A tryptophan on a strand of the Enterobacterales toxin HigB-2 lay at the heart of the site studied here, next to an arginine and near a helix bearing a tyrosine. The binder was a 114-residue nanobody (VHH), numbered sequentially along its chain rather than by an antibody convention.

Target sequence: MEYLEFIETSVFTRECKKLLTDDEYKEFQSYLLTDPEAGAVIVGTGGCRKIRWAKQDTGKSSGVRAIYYYYSTAGKLYLLLLYSKSEKDSLTNAEKAQLKAVVAGFKE

Starting design: QVQLVESGGGLVQAGGSLRLSCAASGSISSDDPMGWYRQAPGKQRELVAAIGSSGIAYYADSVKGRFTLSRDNAKNTVYLQMNSLKPEDTAVYYCNVPSDDDYWGQGTQVTVSS

Folding the sequences together gives this model.
Amino acid sequence: MEYLEFIETSVFTRECKKLLTDDEYKEFQSYLLTDPEAGAVIVGTGGCRKIRWAKQDTGKSSGVRAIYYYYSTAGKLYLLLLYSKSEKDSLTNAEKAQLKAVVAGFKE
Amino acid sequence: QVQLVESGGGLVQAGGSLRLSCAASGSISSDDPMGWYRQAPGKQRELVAAIGSSGIAYYADSVKGRFTLSRDNAKNTVYLQMNSLKPEDTAVYYCNVPSDDDYWGQGTQVTVSS
Repeated sequence: MEYLEFIETSVFTRECKKLLTDDEYKEFQSYLLTDPEAGAVIVGTGGCRKIRWAKQDTGKSSGVRAIYYYYSTAGKLYLLLLYSKSEKDSLTNAEKAQLKAVVAGFKE
Repeated sequence: QVQLVESGGGLVQAGGSLRLSCAASGSISSDDPMGWYRQAPGKQRELVAAIGSSGIAYYADSVKGRFTLSRDNAKNTVYLQMNSLKPEDTAVYYCNVPSDDDYWGQGTQVTVSS
């Protein structure tokens, strides 16, 4: 993909400032630009994906999990959620339904 | 439980080549990227290259065109071919498999003399 627009939710932006340095975030974006389909599709979310990513500056690995939606026909990648394993292990069914509704809004 | 076994580091002259290997054992997610990070003395650990199960590799700008990352999914092993090595490539190289427990190798020293 030669061009890809990254779009953050306000929740993602807030958590990103807490969890990643600017350099770590740029590196994460560069990886997703290289392979936007790297994350596994999450059933029940209308096509959202989850990807695990290592943090560089922790000394002990405690990576982050990002939830995103890649809208390939529009050339857009929506960064929806970011969390650490210590905060959250998996999405609830209610959260998956909320993601599905959000994704439906991206399509019209 | 996941164990990572790194090999291939050493001392090499500038312009030379090394090949690093990282074999993962145990349960890992084939969907998550595997990769190599490096840390030079007094610097932060930085990503060198990462590769997903699809075989699409990402490279840091400082190593593009010189390093090639490949993955053997049957063996759960990644290989980093390092060519045209420079003194600034000197670092401890760490293999990473981001899983629920975020596994790292013990590190292998690469030293490039001028």

All structures and effects on binding were computed, by judging predicted interfaces, and none was measured. Each variant was made from, and compared with, the best design so far. Mutations always refer to the binder.

## Variant 1: P98I

With P98I, the binder was predicted to grip the target worse. Pro98 in CDR3 had packed against target Arg52, and the isoleucine variant could not be placed with confidence. The exchange freed the backbone and added a branched side chain, but the contacts did not show whether either mattered.

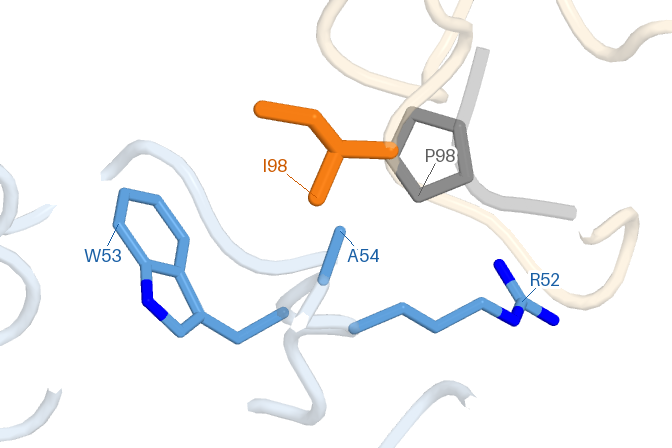
P98I beside target Arg52, Trp53 and Ala54, with the old side chain in gray, the new one in orange and target residues in blue. Here and below, any dashes link polar atoms that lie close in one sampled model; only those that persist from model to model count as bonds in the text.

## Variant 2: P98R

With P98R in place, predicted binding was weaker than for the starting design, and no reliable pose emerged. The mutation put a positive charge where proline had rested on target Arg52, so repulsion may have contributed.

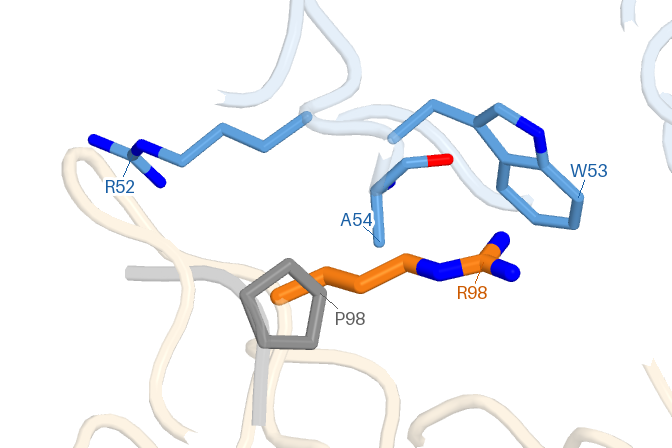
P98R laid onto the earlier pose, with target Arg52, Trp53 and Ala54.

## Variant 3: I51L

Computed affinity decreased following I51L. The binder's Ile51, in CDR2, had only grazed target Tyr31, and the leucine variant had an uncertain placement. So marginal a contact did not explain the result.

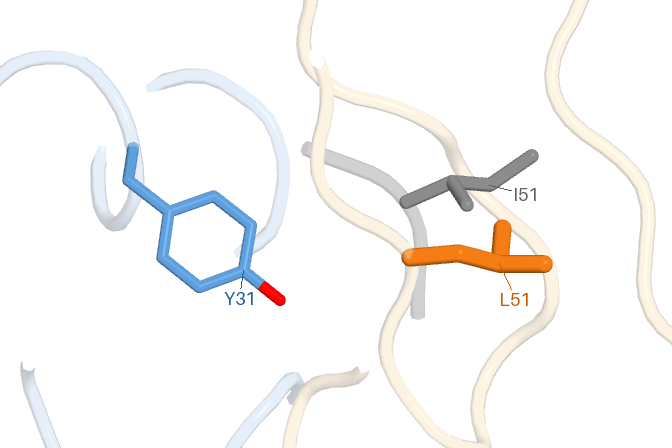
I51L near target Tyr31.

## Variant 4: S30K+I56S

The modelled grip of the S30K+I56S variant loosened, leaving no dependable pose. Binder Ser30 in CDR1 had made no steady contact, whereas Ile56 in CDR2 had packed on target Thr34 and Asp35. Serine offered less surface for that packing, although the added lysine could also have been responsible.

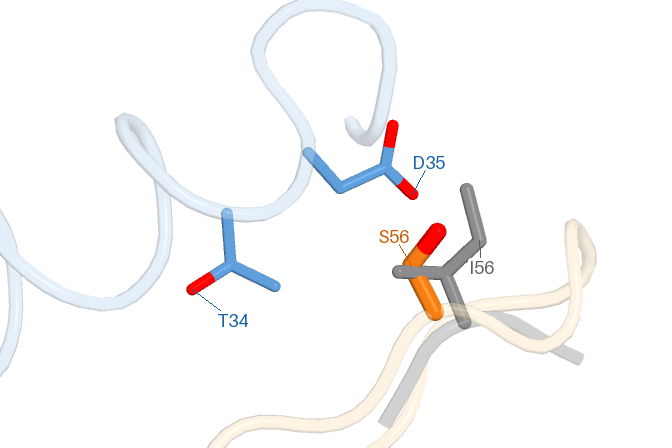
I56S with target Thr34 and Asp35.

## Variant 5: I51W

With I51W, the binder was expected to hold the target less well, and its position was unresolved. The original isoleucine had scarcely reached target Tyr31. This position commonly faces into a nanobody's core, where a bulky indole might disturb the support for CDR2.

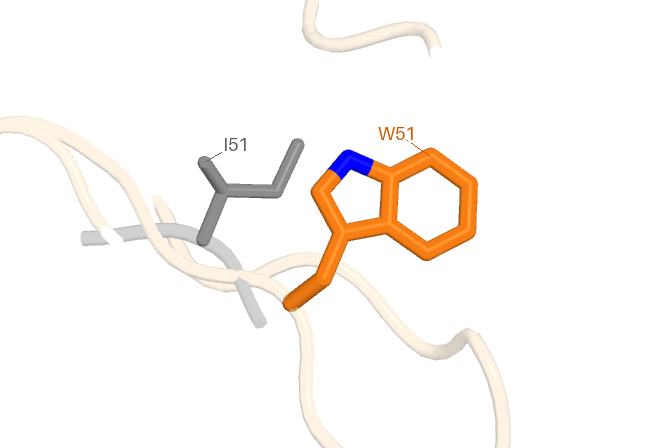
I51W, with no target residue close enough to be drawn.

## Variant 6: D31Y

With D31Y in place, predicted binding was weaker. Binder Asp31 in CDR1 had packed against target Ala40, and the variant gave no trustworthy complex. A large aromatic ring may have fitted poorly in place of the short acidic side chain.

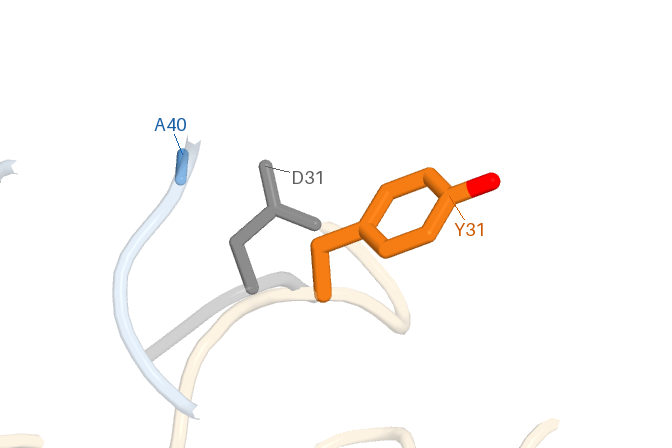
D31Y laid onto the earlier pose, with target Ala40.

## Variant 7: P33A+S99L

Predicted affinity fell following P33A+S99L, and the pose became uncertain. Pro33 in CDR1 had packed on target Tyr31, Ile51 and Trp53, while Ser99 in CDR3 had formed a backbone hydrogen bond to target Arg65. Alanine plausibly covered the hydrophobic patch less well, but its effect could not be separated from that of the leucine.

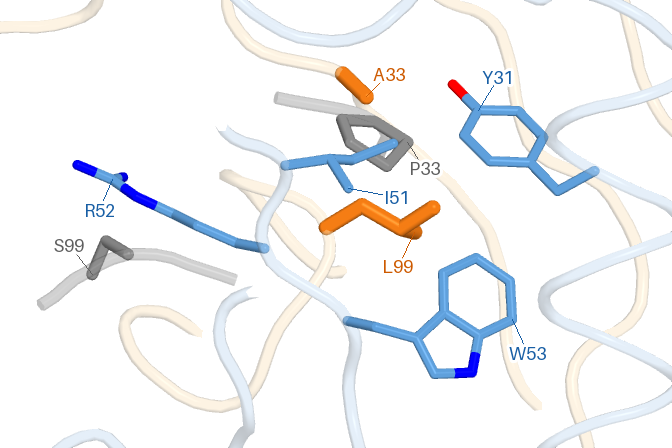
P33A+S99L with target Tyr31, Ile51, Arg52 and Trp53.

## Variant 8: G52S

The computed grip of the G52S variant slackened. Gly52 in CDR2 had lightly touched target Tyr31, and with serine there the binder was not reliably positioned. The contacts offered no clear cause.

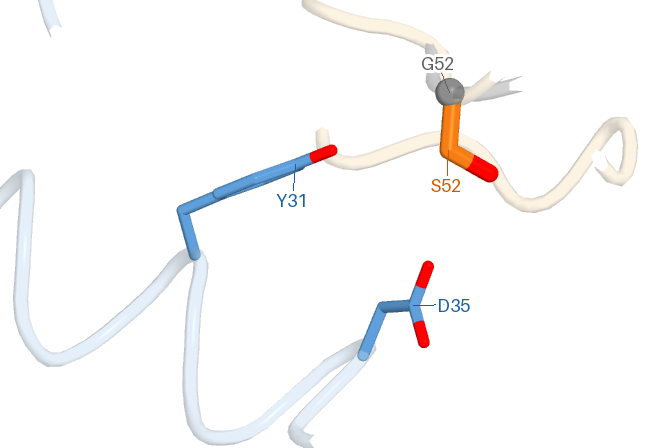
G52S laid onto the earlier pose, with target Tyr31 and Asp35.

## Variant 9: N96V

With N96V, the binder was predicted to grip less well. Asn96, at the base of CDR3, had only brushed target Ala54. A nonpolar valine might have seemed a suitable neighbor for alanine, but the variant yielded no firm pose to interpret.

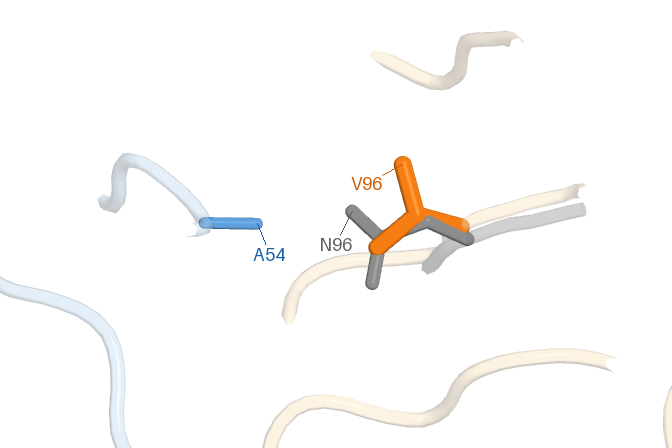
N96V near target Ala54.

## Variant 10: D32L+D101S

With D32L+D101S in place, modelled binding was weaker and the docking uncertain. Asp32 in CDR1 had packed on target Arg52 and formed a salt bridge with it, and Asp101 in CDR3 had paired with target Lys85. Neutral replacements could not keep these charge pairs, a likely cost that could not be assigned to either mutation alone.

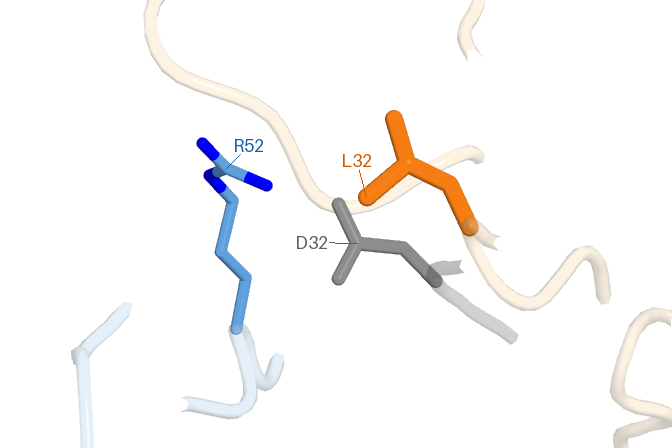
D32L laid onto the earlier pose, with target Arg52.

## Variant 11: Y103R

Expected affinity decreased following Y103R, with no convincing placement of the binder. Tyr103 in CDR3 had lacked any steady target contact, so no lost interaction accounted for this. An added positive charge may have been unwelcome in a loop facing basic target residues.

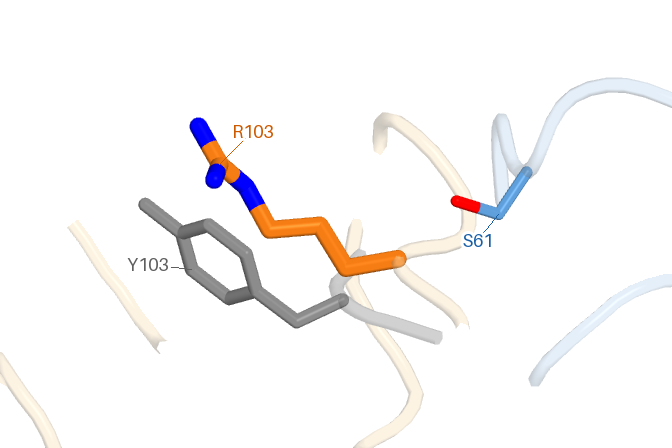
Y103R laid onto the earlier pose, with target Ser61.

## Variant 12: S29K+D100W

The predicted grip of the S29K+D100W variant loosened, and its pose was unsettled. Ser29 in CDR1 had no persistent contact. Asp100 in CDR3 had formed a salt bridge with target Arg52 and met target Lys85 through packing and a backbone hydrogen bond. Losing this carboxylate was a plausible cause, though it was not tested alone.

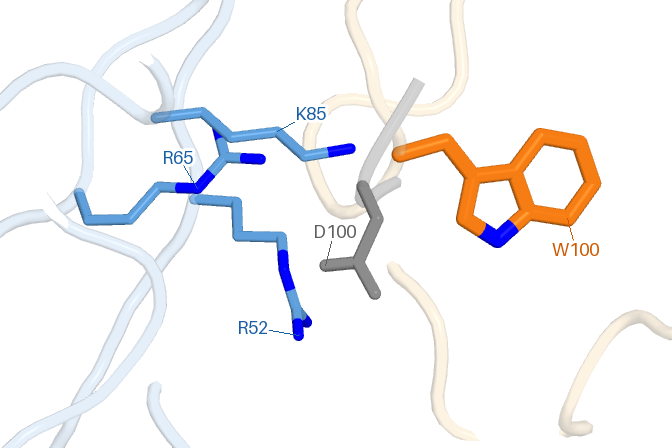
D100W laid onto the earlier pose, with target Arg52, Arg65 and Lys85.

## Variant 13: G52R

With G52R, the binder was computed to hold the target worse. A long, charged side chain replaced the glycine that had skimmed target Tyr31. Although target Asp35 and Glu37 were nearby, no reliable complex showed arginine pairing with them, and the decline went unexplained.

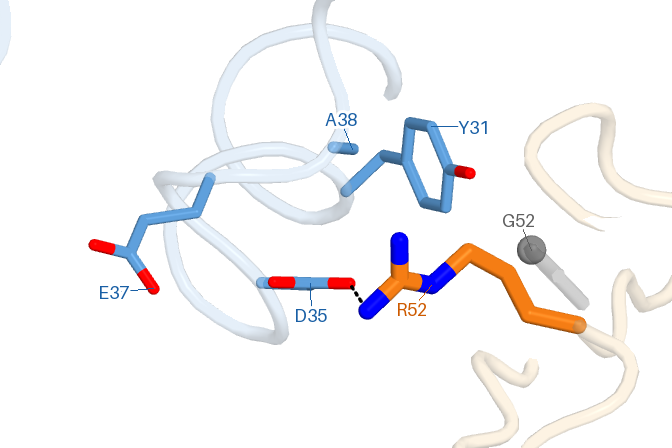
G52R with target Tyr31, Asp35, Glu37 and Ala38.

## Variant 14: I51V+D102V

With I51V+D102V in place, predicted binding was stronger than for the starting design. Binder Val51 grazed target Tyr31 as isoleucine had. In CDR3, Asp102 had packed on target Ser62, hydrogen-bonded to the Gly63 backbone and formed a salt bridge with Arg65. Val102 gave up those polar interactions and packed on target Ala54 and Ser62.

Elsewhere, binder Leu47 and Gly52 gained backbone hydrogen bonds to target Glu27 and Tyr31, respectively, and Pro98 gained packing on target Trp53. Pro33 lost contact with target Ile51, and Asp100 lost its backbone bond to target Lys85. A small nonpolar residue beside Ala54 may have helped the binder settle, but neither mutation was isolated. Both were carried forward.

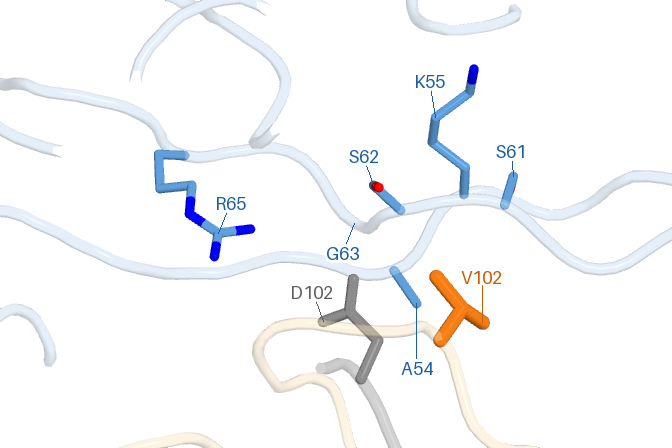
D102V with target Ala54, Lys55, Ser61, Ser62, Gly63 and Arg65.

## Variant 15: A50G

Computed affinity dropped sharply following A50G, relative to the best design so far. Ala50 in CDR2 had packed against target Tyr31, and the glycine variant had no credible pose. Removing the methyl group probably left a gap against the ring, and may also have made the backbone more flexible.

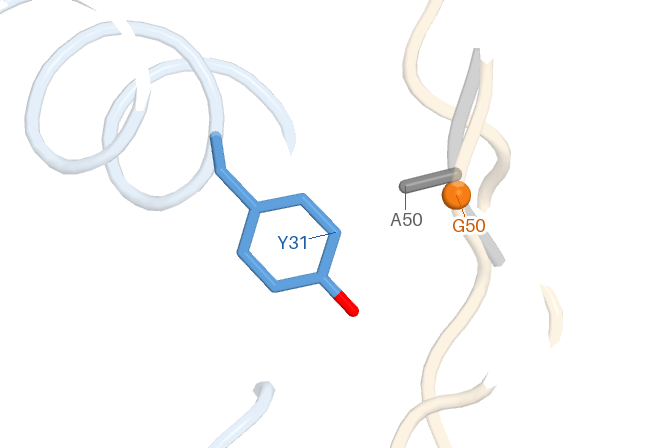
A50G beside target Tyr31.

## Variant 16: V51I+S99Q

The modelled grip of the V51I+S99Q variant weakened. The restored isoleucine only grazed target Tyr31, like valine, and Gln99 stayed at the fringe of target Arg52 and Arg65, like serine. These similar contacts did not explain the decline or show which mutation caused it.

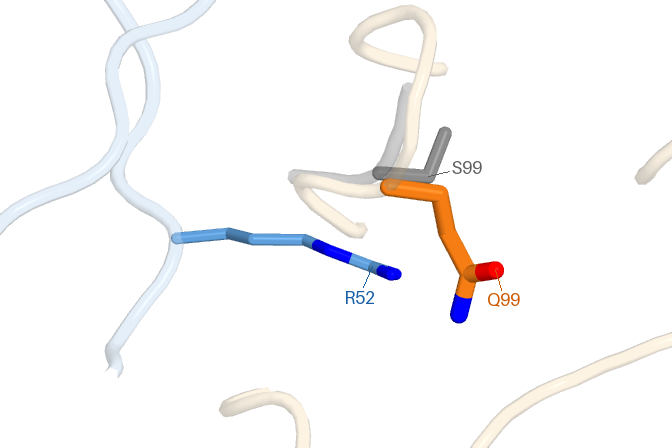
S99Q near target Arg52.

## Variant 17: P33I

With P33I, the binder was predicted to grip the target better. Pro33 had by then packed on target Tyr31 and Trp53, and Ile33 kept these contacts while also reaching target Ile51. The larger aliphatic side chain probably filled this hydrophobic patch more completely. In the framework, Gln44 gained packing and a hydrogen bond with target Gln56, and Arg45 packed on target Thr58. The mutation was retained.

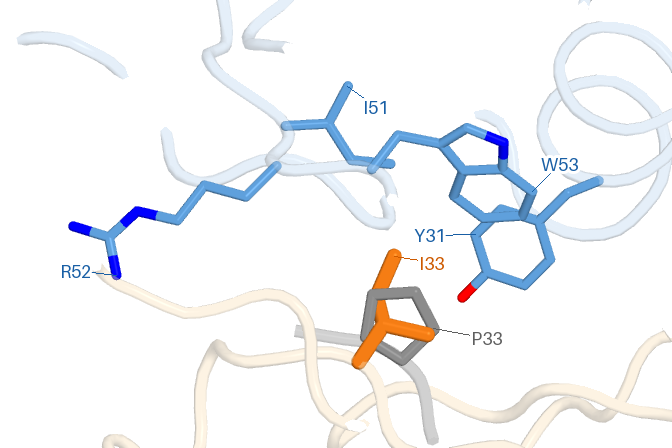
P33I with target Tyr31, Ile51, Arg52 and Trp53.

## Variant 18: P98I

With P98I added to the best design so far, predicted binding was stronger, and the mutation was kept. Ile98 packed on target Arg52, Trp53 and Ala54, as proline did in this background. Binder Asp32 lost its salt bridge to target Arg52, and Gln44 lost its contacts with target Gln56.

Isoleucine may have fitted the same surface more closely, though no new partner accounted for the gain. Because P98I had scored worse in the starting design, its benefit appeared to depend on the intervening mutations.

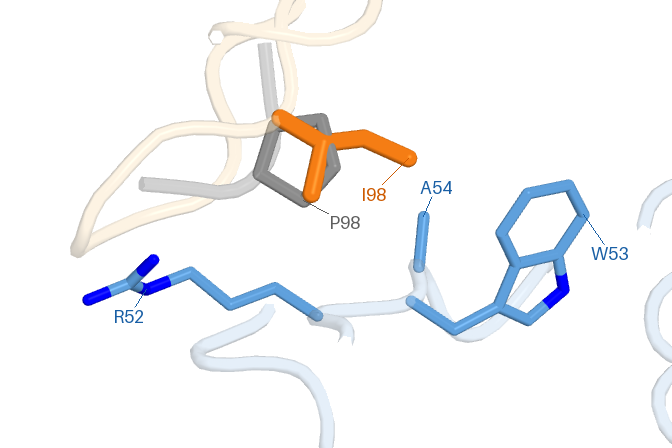
P98I with target Arg52, Trp53 and Ala54.

## Variant 19: G52K

Predicted affinity was about the same following G52K. Gly52 had made a backbone hydrogen bond to target Tyr31, whereas Lys52 packed on target Ala38 and hydrogen-bonded to its backbone. Binder Tyr37 and Ile56 gained packing on target Gln56 and Asp35, respectively, while Ser54 lost its hydrogen bond to Asp35. Gains and losses seemed to balance, and the mutation was not carried forward.

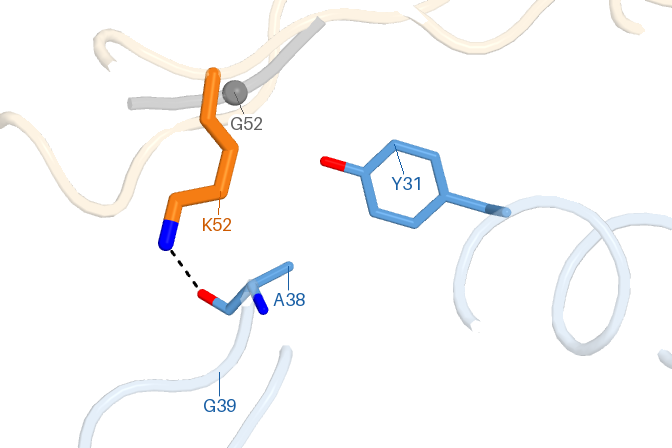
G52K with target Tyr31, Ala38 and Gly39.

## Final design and preferences of the site

The best design overall was variant 18, which carried P33I+I51V+P98I+D102V. It had a confidently modelled interface and was predicted to bind far better than the starting design.

Final sequence: QVQLVESGGGLVQAGGSLRLSCAASGSISSDDIMGWYRQAPGKQRELVAAVGSSGIAYYADSVKGRFTLSRDNAKNTVYLQMNSLKPEDTAVYYCNVISDDVYWGQGTQVTVSS

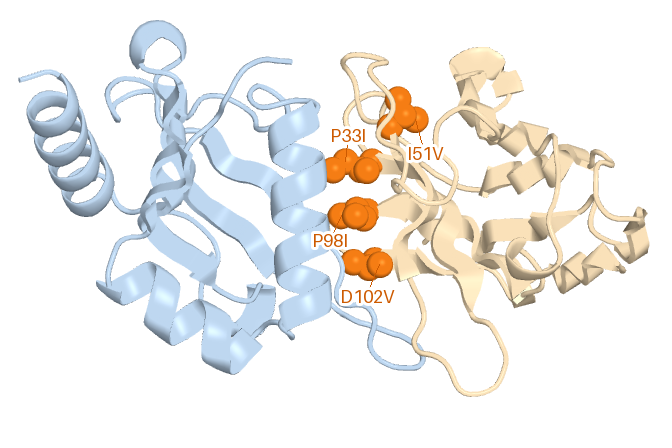
The final complex, with the target in pale blue, the binder in pale orange and side chains that differ from the start as orange spheres.

The predictions favored branched aliphatic side chains over the target's strand: Ile33 against target Tyr31, Ile51 and Trp53, Ile98 against target Arg52, Trp53 and Ala54, and Val102 against target Ala54. Val102 also made a backbone-to-backbone hydrogen bond with target Ser61, but was only tested together with Val51, and Ile98 helped only after other mutations were present.

Along the target's helix, the favored design kept Ala50 against Tyr31 and the aromatic Tyr58 across Ser30, Tyr31 and Thr34. Binder Leu47 packed on target Glu27 and Trp53, while the backbones of Leu47 and Gly52 and the small polar Ser54 supplied hydrogen bonds to target Glu27, Tyr31 and Asp35. At the basic edge of the site, it kept acidic Asp100 and Asp101 opposite target Arg52 and Lys85, although not every starting salt bridge proved necessary.

The predictions argued most strongly against removing the side chain at binder position 50. In the starting design they also disfavored arginine at 52, 98 or 103, serine at 52, leucine or tryptophan at 51, tyrosine at 31, valine at 96, and the paired mutations that removed Asp100 or Asp101. These variants lacked reliable poses, so the reasons remained tentative, and their outcomes might differ in another background.